# Fitting an antibody Fv to the strands and loops of PilZ

The target, the pilus assembly protein PilZ from Methylobacterium, posed a problem of mixed chemistry. Its site set aromatic and aliphatic side chains among glutamates and arginines, so a binder had to cover nonpolar surface while accommodating nearby charges. All structures and binding changes described here were computational predictions, not experimental observations.

Target sequence: MPADGEAALTTPTGRRNAFRFGVIRFDSEPVGLECLVWELTGDGAILEIEPHSIAPNLFRLESADLSLDRACRVTGREGRKLTVQFGG

Starting Fv: VH: QVQLQQPGSELVRPGASVKLSCKASGYTSISFVFHWVKQRPGQGLEWIGNISTYTGKINYNEKFKRKATLTVDTSSNTAYMELSSLTSEDSAVYFCTVNFGLYWGQGTSVTVSS VL: DVVMTQTPLSLPVSLGDQASISCRSSQSLLLSFGENSLHWYLQKPGQSPKLLIYKADYFVSGVPDRFSGSGSGTDFTLKISRVEAEDLGVYFCSQDLKKTSTFGGGTKLEIK

Structure prediction before any mutation:
Amino acid sequence: MPADGEAALTTPTGRRNAFRFGVIRFDSEPVGLECLVWELTGDGAILEIEPHSIAPNLFRLESADLSLDRACRVTGREGRKLTVQFGG
Amino acid sequence: QVQLQQPGSELVRPGASVKLSCKASGYTSISFVFHWVKQRPGQGLEWIGNISTYTGKINYNEKFKRKATLTVDTSSNTAYMELSSLTSEDSAVYFCTVNFGLYWGQGTSVTVSS
Amino acid sequence: DVVMTQTPLSLPVSLGDQASISCRSSQSLLLSFGENSLHWYLQKPGQSPKLLIYKADYFVSGVPDRFSGSGSGTDFTLKISRVEAEDLGVYFCSQDLKKTSTFGGGTKLEIK
């Protein structure tokens, strides 16, 4: 039986607190692109961009809310979602 | 965090035009997709259109295609909406929002004096 | 042209009541990954709209756990298990399935 606690009432993969603001930055562009950070995996992230936005395959992901500043490579694209792997 | 600055009010005459602004701050050198939303007193929300400072692409609600013109100044991260041929139907609060609806301006109250 | 229909238009409640608000779209809002391009906002008097629920059942940080969102395709529901004073206001659903967006007509949650 699970103990009384956060595991029964709050899940790490629950729909609460599911996303945070992020910024995609490119070396070749003077401006960054807004995004949502949906999930941090062990070595990457799942991001969402606006429907008509285009992100390159290589970029830097920043998020103050997540204390994140990482180089990224896109490993998957589906709809508005980007799957990325952190570099370095 | 992103903050959107809009002027509080505009008083304009019927038949004139007004250009509303929405300035994003709190981050430098970030492109946004700015969305504009109309709300008449005591009424619901109407989406007017959006504009990307990254791609320059604009999408309008068909209802507003001949009323609103969306532009941006990427150097100041400011979006603009010009409303033309103003009538009393245009008296409303006009909001801007970015970042998938996470950040909203406080709205500009436009009053078209009859 | 996606039409969003909200019911009821007005929902009088007592504090502590359960509230349920419906949003129906004229087209399916289902996207890939099983997600729906349907969002919920709360607008309190004199304030800007505030996003509560993204893609039907994903909550913005800080939204209380008494809120729940459900539905898929064309029928969506927002529920509040125990209404508190801070929950009062007008709830709007919206869709952004393609390049444009539309709002539902709103549901005013108010004290009876």
């Amino acid at each position: 039986m699970p103990a009384d606690g956060e595991a029964a009432l709050t899940t790490p993969t629950g729909r609460r607190n599911a996303f945070r603001f992020g910024v995609i930055r490119f070396d070749s562009e003077p401006v960054g692109l807004e995004c949502l950070v949906w999930e941090l995996t062990g070595d990457g992230a799942i991001l969402e961009i606006e429907p008509h936005s285009i992100a390159p395959n290589l970029f830097r992901l920043e998020s103050a809310d997540l204390s994140l500043d990482r180089a990224c490579r896109v490993t998957g694209r589906e709809g508005r979602k980007l799957t990325v792997q952190f570099g370095g | 965090q992103v903050q959107l600055q809009q002027p509080g009010s505009e008083l304009v005459r019927p038949g004139a035009s007004v250009k509303l602004s929405c300035k994003a701050s709190g981050y430098t050198s970030i492109s946004f997709v700015f969305h504009w939303v109309k709300q008449r007193p005591g009424q619901g929300l109407e989406w007017i259109g959006n504009i990307s400072t990254y791609t320059g692409k604009i999408n309008y609600n068909e209802k507003f295609k001949r009323k609103a013109t969306l532009t941006v100044d990427t150097s100041s991260n400011t979006a603009y909406m010009e409303l033309s041929s103003l009538t009393s139907e245009d008296s409303a609060v006009y909001f801007c929002t970015v970042n998938f609806g996470l950040y909203w301006g406080q709205g500009t109250s436009v009053t078209v004096s009859s | 042209d996606v039409v969003m229909t909200q019911t009821p238009l007005s929902l009088p409640v007592s504090l502590g009541d359960q509230a349920s608000i419906s949003c129906r779209s004229s087209q399916s809002l289902l996207l890939s990954f099983g997600e729906n391009s349907l969002h919920w906002y709360l607008q309190k008097p004199g304030q800007s709209p505030k996003l509560l629920i993204y893609k039907a059942d994903y909550f913005v940080s800080g939204v209380p756990d008494r809120f729940s969102g459900s539905g898929s395709g064309t029928d969506f529901t927002l529920k509040i298990s125990r209404v508190e004073a801070e929950d009062l206001g007008v709830y709007f659903c919206s869709q952004d399935l393609k390049k444009t967006s539309t709002f539902g007509g709103g549901t005013k949650l108010e004290i009876k």

Numbering runs sequentially along each chain, without an antibody numbering scheme. Binder residues are marked heavy or light, and all others belong to the target. Each mutant was built on, and compared with, the incumbent, the best design up to that point.

## 1. Heavy 54 and light 54, 55 and 98

The first mutant was heavy Tyr54→Ala / light Tyr54→Phe / light Lys55→His / light Lys98→Asp. Heavy Tyr54 had covered Phe26, Glu29 and Leu33. Light Tyr54 had hydrogen-bonded to Glu48, light Lys55 had formed a salt bridge with it, and light Lys98 had only grazed the target.

Predicted binding was essentially unchanged, and the starting design stayed. Heavy Ala54 hardly reached Leu33, light Phe54 lost the hydrogen bond, and light His55 hydrogen-bonded to Glu48. Removing the lysine's charge near Lys81 may have offset the losses.

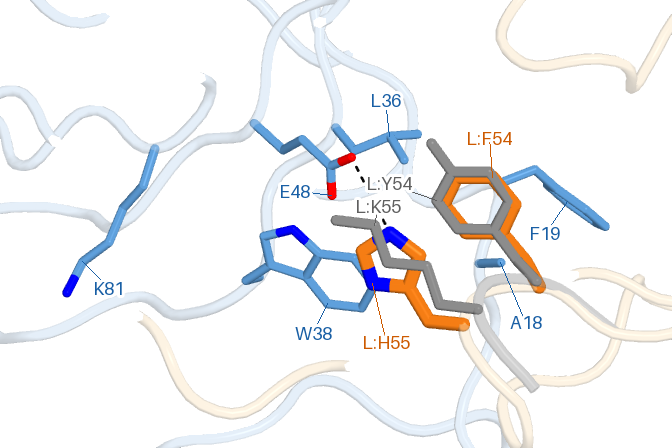
Light Tyr54→Phe / light Lys55→His near Leu36, Trp38 and Glu48, with old side chains gray, new ones orange and target residues blue. Throughout, dashed lines are the polar contacts of just the one model drawn; some don't hold up in repeat predictions, and the text doesn't count them.

## 2. Heavy 100 and light 58, 59 and 61

Next came heavy Phe100→Val / light Tyr58→Gln / light Phe59→Tyr / light Ser61→Tyr. Heavy Phe100 had rested on Cys35, Leu36 and Glu48 through Glu50. Light Tyr58 had contacted Arg15, Ala18 and Trp38, light Phe59 had lain against Arg15 and Arg16, and light Ser61 had brushed Asn17.

The set was predicted to diminish binding sharply and was discarded. No reliable complex emerged. Losing aromatic packing was a plausible cause, but no single mutation could be blamed.

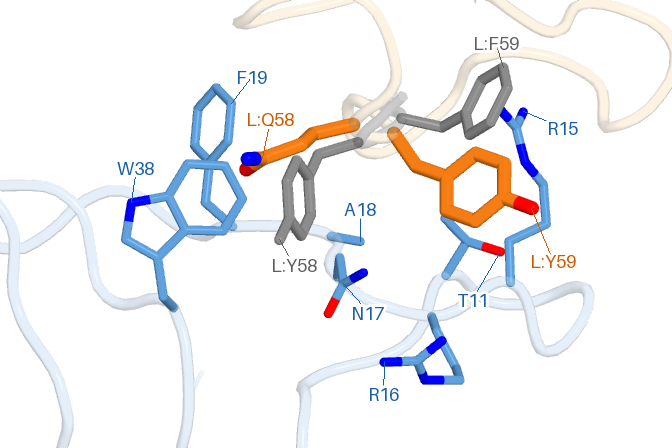
Light Phe59→Tyr / light Tyr58→Gln near Arg15, Arg16 and Trp38.

## 3. Heavy 28 and 33

Heavy Thr28→Gln / heavy Val33→Tyr altered CDR-H1. The original residues had made backbone hydrogen bonds to Arg25 and Glu34 respectively, and the valine had also touched Glu50.

This pair was predicted to diminish binding, leaving the incumbent in place. Its placement on the target was uncertain, so crowding by the tyrosine remained a conjecture.

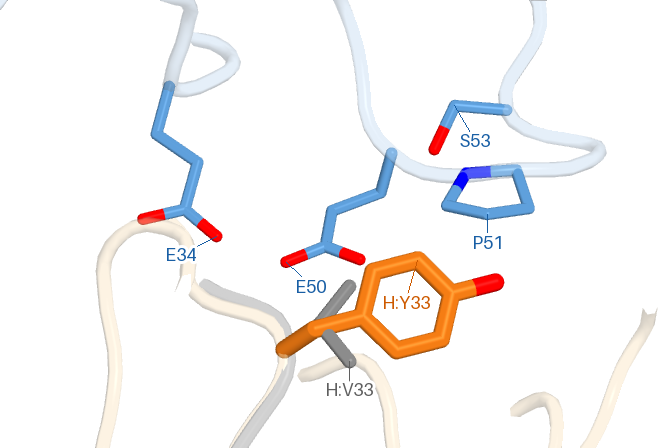
Heavy Val33→Tyr near Glu34 and Glu50.

## 4. Heavy 100

Heavy Phe100→Met replaced the CDR-H3 ring lying across Cys35, Leu36, Glu48, Ile49 and Glu50.

The mutation was predicted to boost binding and was carried forward. Methionine kept most of that packing, while heavy Ser31 gained a backbone hydrogen bond with Glu34 and heavy Phe32 reached Phe21. A long, flexible side chain probably let the neighboring loop settle more closely.

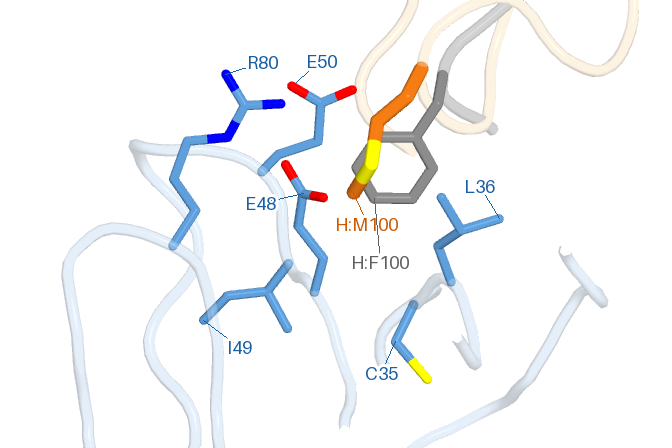
Heavy Phe100→Met near Leu36, Glu48, Ile49 and Glu50.

## 5. Heavy 33

Heavy Val33→Ile added a methylene group to the residue that bonded to Glu34 through its backbone and leaned on Glu50.

Even this small addition was predicted to diminish binding, so valine stayed. Isoleucine made the same contacts, which left the result unexplained. Together with the tyrosine mutant, it suggested limited room.

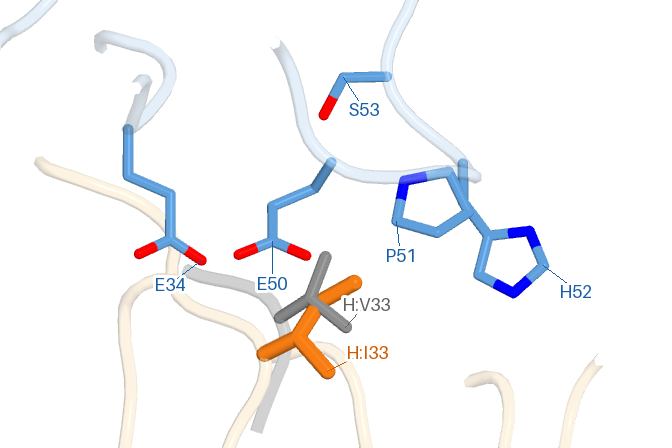
Heavy Val33→Ile near Glu34, Glu50 and His52.

## 6. Heavy 32

Heavy Phe32→Val exchanged the CDR-H1 ring touching Phe21 and Glu34 for a short, branched side chain.

Predicted binding was greatly diminished, and the mutant was dropped. No dependable arrangement of the complex was found. The ring may have both covered Phe21 and braced its own loop.

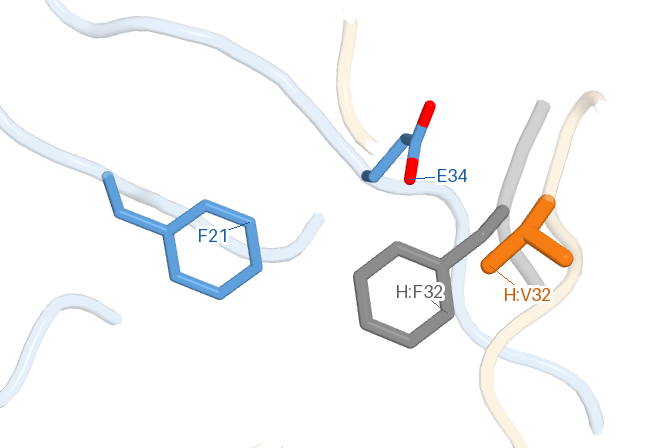
Heavy Phe32→Val near Phe21 and Glu34.

## 7. Heavy 99

Heavy Asn99→Ala removed a CDR-H3 amide that had hydrogen-bonded to Glu34 and the Cys35 backbone. The residue had also touched Phe21.

The smaller side chain was predicted to boost binding, giving a new incumbent. Alanine kept the Phe21 contact and a backbone bond to Glu34, while heavy Leu102 reached Phe21 and heavy Tyr27 reached Val23. The amide's bonds perhaps had not repaid the cost of burying a polar group.

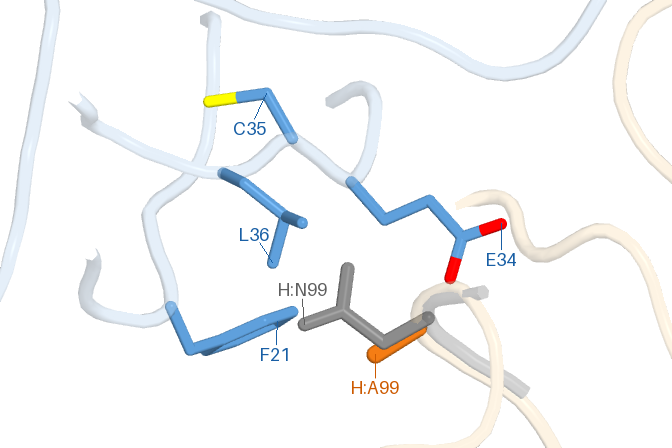
Heavy Asn99→Ala near Phe21, Glu34 and Cys35.

## 8. Light 59

Light Phe59→Leu changed a CDR-L2 residue that packed against Arg15 and Arg16 and shared a backbone hydrogen bond with Arg15.

Leucine was predicted to diminish binding and was not adopted here. The backbone bond survived, but the packing disappeared, as did nearby framework bonds to Arg16. A flat ring probably lay against arginines better than a branched hydrocarbon did.

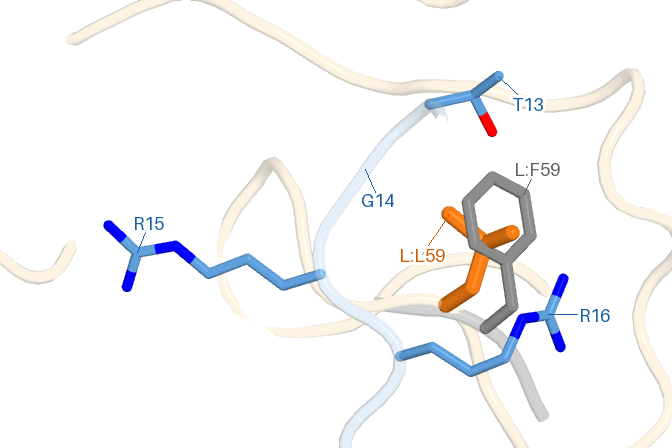
Light Phe59→Leu near Arg15 and Arg16.

## 9. Heavy 30 and 54 and light 59 and 60

This mutant combined heavy Ile30→Val / heavy Tyr54→Phe / light Phe59→Leu / light Val60→Gln. In that order, the old residues had touched Val23, Phe26 and Leu33, Arg15 and Arg16, and Phe19.

The combination was predicted to boost binding, and all four mutations were retained. Heavy Val30 still met Val23, heavy Phe54 extended onto Glu29 and Val31, and light Gln60 barely contacted the target. Light Leu59 now packed on Arg16, and light Glu35 switched its salt bridge from Lys81 to Arg15. The other mutations apparently compensated for the leucine, though their shares could not be separated.

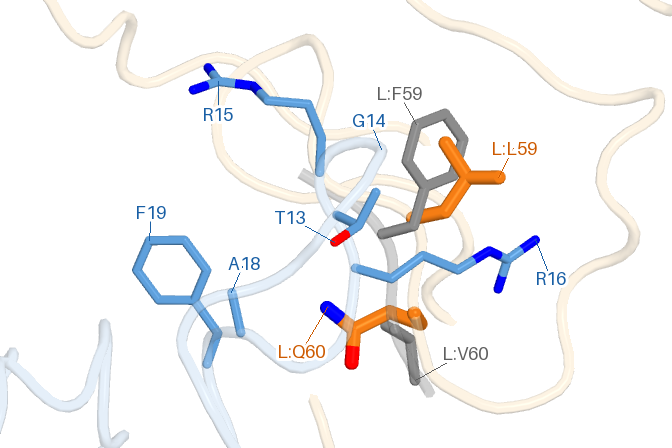
Light Phe59→Leu / light Val60→Gln near Arg15, Arg16 and Phe19.

## 10. Light 57

Light Asp57→Glu lengthened the CDR-L2 side chain that formed a salt bridge with Arg15.

Although charge was conserved, the mutation was predicted to diminish binding and was set aside. Glutamate scarcely touched Arg15, and light Glu35 and light Tyr58 lost their bonds to it too. The carboxylate's exact position seemed to matter.

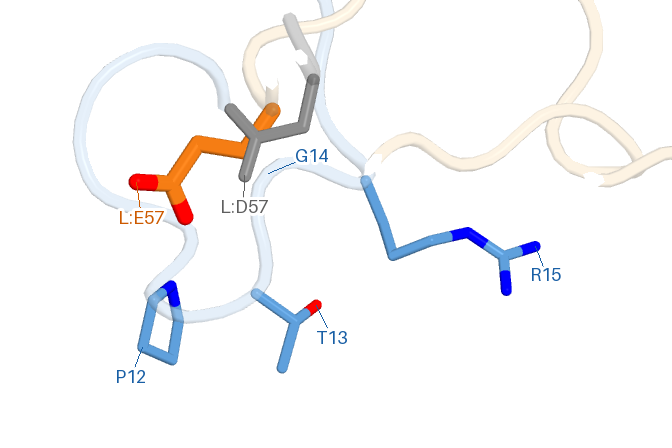
Light Asp57→Glu near Gly14 and Arg15.

## 11. Heavy 58 and light 59

In heavy Ile58→Thr / light Leu59→Glu, the isoleucine had made no lasting target contact, whereas the leucine had packed on Arg16 and bonded to the Arg15 backbone.

Together they were predicted to boost binding and became part of the incumbent. Light Glu59 added a salt bridge with Arg16 and backbone bonds with Asn17 and Ala18, while heavy Thr58 stayed clear of the target. The contacts pointed toward glutamate, but neither mutation was tested alone.

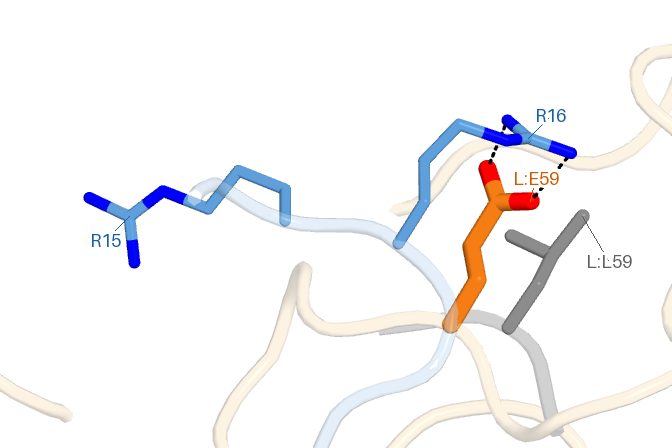
Light Leu59→Glu near Arg15 and Arg16.

## 12. Light 59

Light Glu59→Gln neutralized the residue that paired with Arg16 and followed the backbone of Arg15, Asn17 and Ala18.

Binding was predicted to stay about level, and glutamate remained. Glutamine kept only the Arg15 backbone bond and gained packing on Thr13. The salt bridge thus appeared dispensable, and polarity may have mattered more than charge.

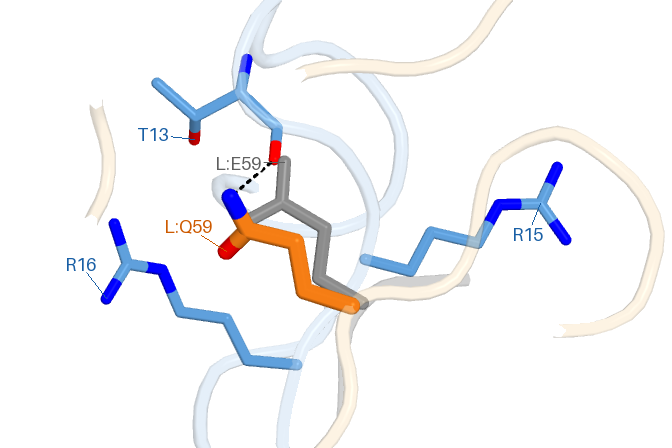
Light Glu59→Gln near Thr13, Arg15 and Arg16.

## 13. Heavy 31, 54 and 102 and light 57

The mutations were heavy Ser31→Ala / heavy Phe54→Asn / heavy Leu102→Val / light Asp57→Ala. The serine had backbone bonds with Gly32 and Glu34, and the phenylalanine covered Glu29, Val31 and Leu33. The leucine touched Phe21, and the aspartate paired with Arg15.

This mutant was predicted to diminish binding severely and went no further. Heavy Ala31 lost the Glu34 bond, heavy Asn54 retained only Leu33, heavy Val102 shifted to Leu36, and light Ala57 disengaged. The losses probably accumulated.

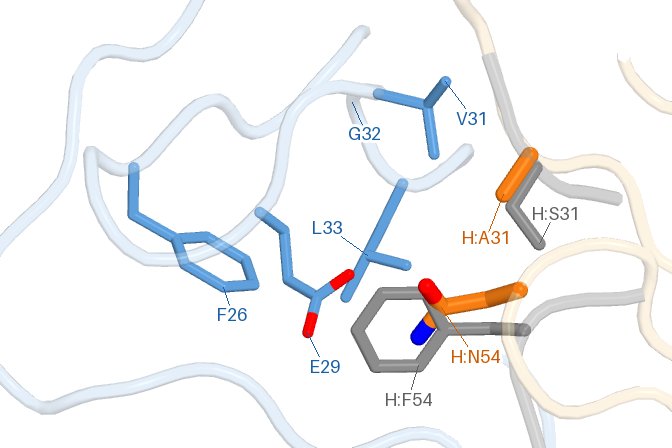
Heavy Ser31→Ala / heavy Phe54→Asn near Val31, Gly32 and Leu33.

## 14. Light 35

Light Glu35→His replaced a CDR-L1 acid that formed a salt bridge with Arg15 and rested on Trp38.

Histidine was predicted to diminish binding, so the incumbent stood. It kept the Trp38 contact but lost the bridge, and light Tyr58 let go of Trp38. The acid likely helped organize this corner of the interface.

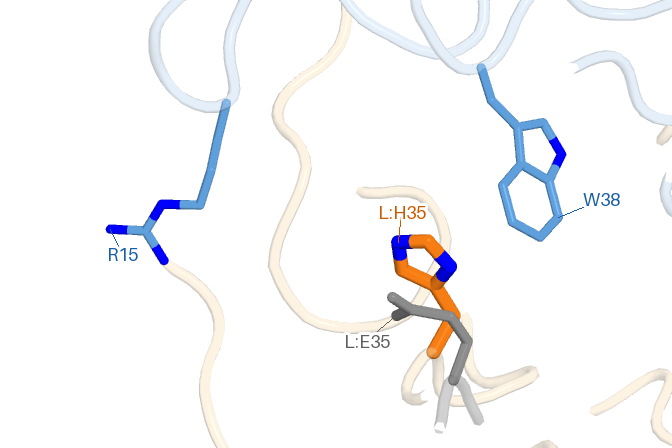
Light Glu35→His near Arg15 and Trp38.

## 15. Light 57

Light Asp57→Thr put a neutral hydroxyl group where a carboxylate had paired with Arg15.

The change was predicted to diminish binding and was not kept. Threonine only skimmed Arg15, and light Tyr58 lost its contacts with that arginine. Read alongside the glutamate mutant, this suggested that both charge and length counted.

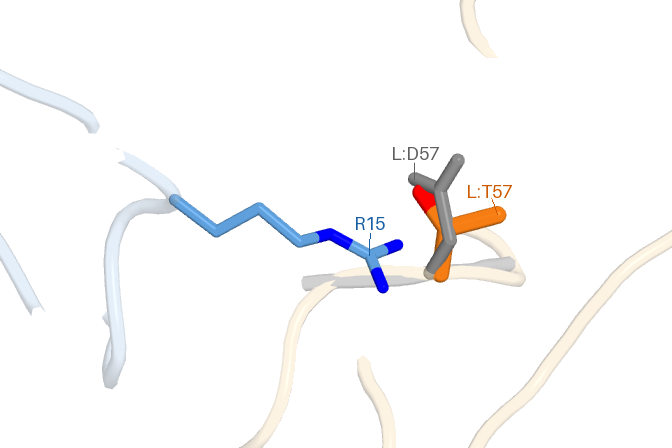
Light Asp57→Thr near Arg15.

## The resulting design

The best design was mutant 11, predicted to bind far better than the start, with a confidently modelled interface. It carried heavy Ile30→Val / heavy Tyr54→Phe / heavy Ile58→Thr / heavy Asn99→Ala / heavy Phe100→Met / light Phe59→Glu / light Val60→Gln.

Final Fv: VH: QVQLQQPGSELVRPGASVKLSCKASGYTSVSFVFHWVKQRPGQGLEWIGNISTFTGKTNYNEKFKRKATLTVDTSSNTAYMELSSLTSEDSAVYFCTVAMGLYWGQGTSVTVSS VL: DVVMTQTPLSLPVSLGDQASISCRSSQSLLLSFGENSLHWYLQKPGQSPKLLIYKADYEQSGVPDRFSGSGSGTDFTLKISRVEAEDLGVYFCSQDLKKTSTFGGGTKLEIK

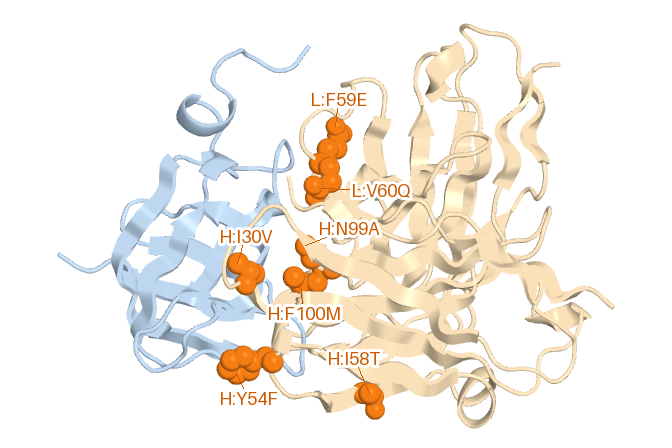
The whole final complex, with the target pale blue, the binder pale orange and side chains that differ from the start as orange spheres.

## What this target wants

For the heavy chain, the predictions favored CDR-H1 backbone pairing with Gly32 and Glu34, an aromatic ring at heavy 32 and a compact valine at heavy 33. They preferred a small nonpolar residue at heavy 99 beside Phe21, and flexible methionine at heavy 100 across Leu36 and Ile49.

For the light chain, they favored surrounding Arg15 with aspartate at light 57 and glutamate at light 35. Light Tyr58 also held Arg15 and Trp38, although it was never tested alone. Glutamate and glutamine served about equally at light 59.

The predictions argued against enlarging heavy 33, shrinking heavy 32 to valine, introducing leucine alone at light 59, and lengthening light Asp57 or neutralizing either acid at Arg15.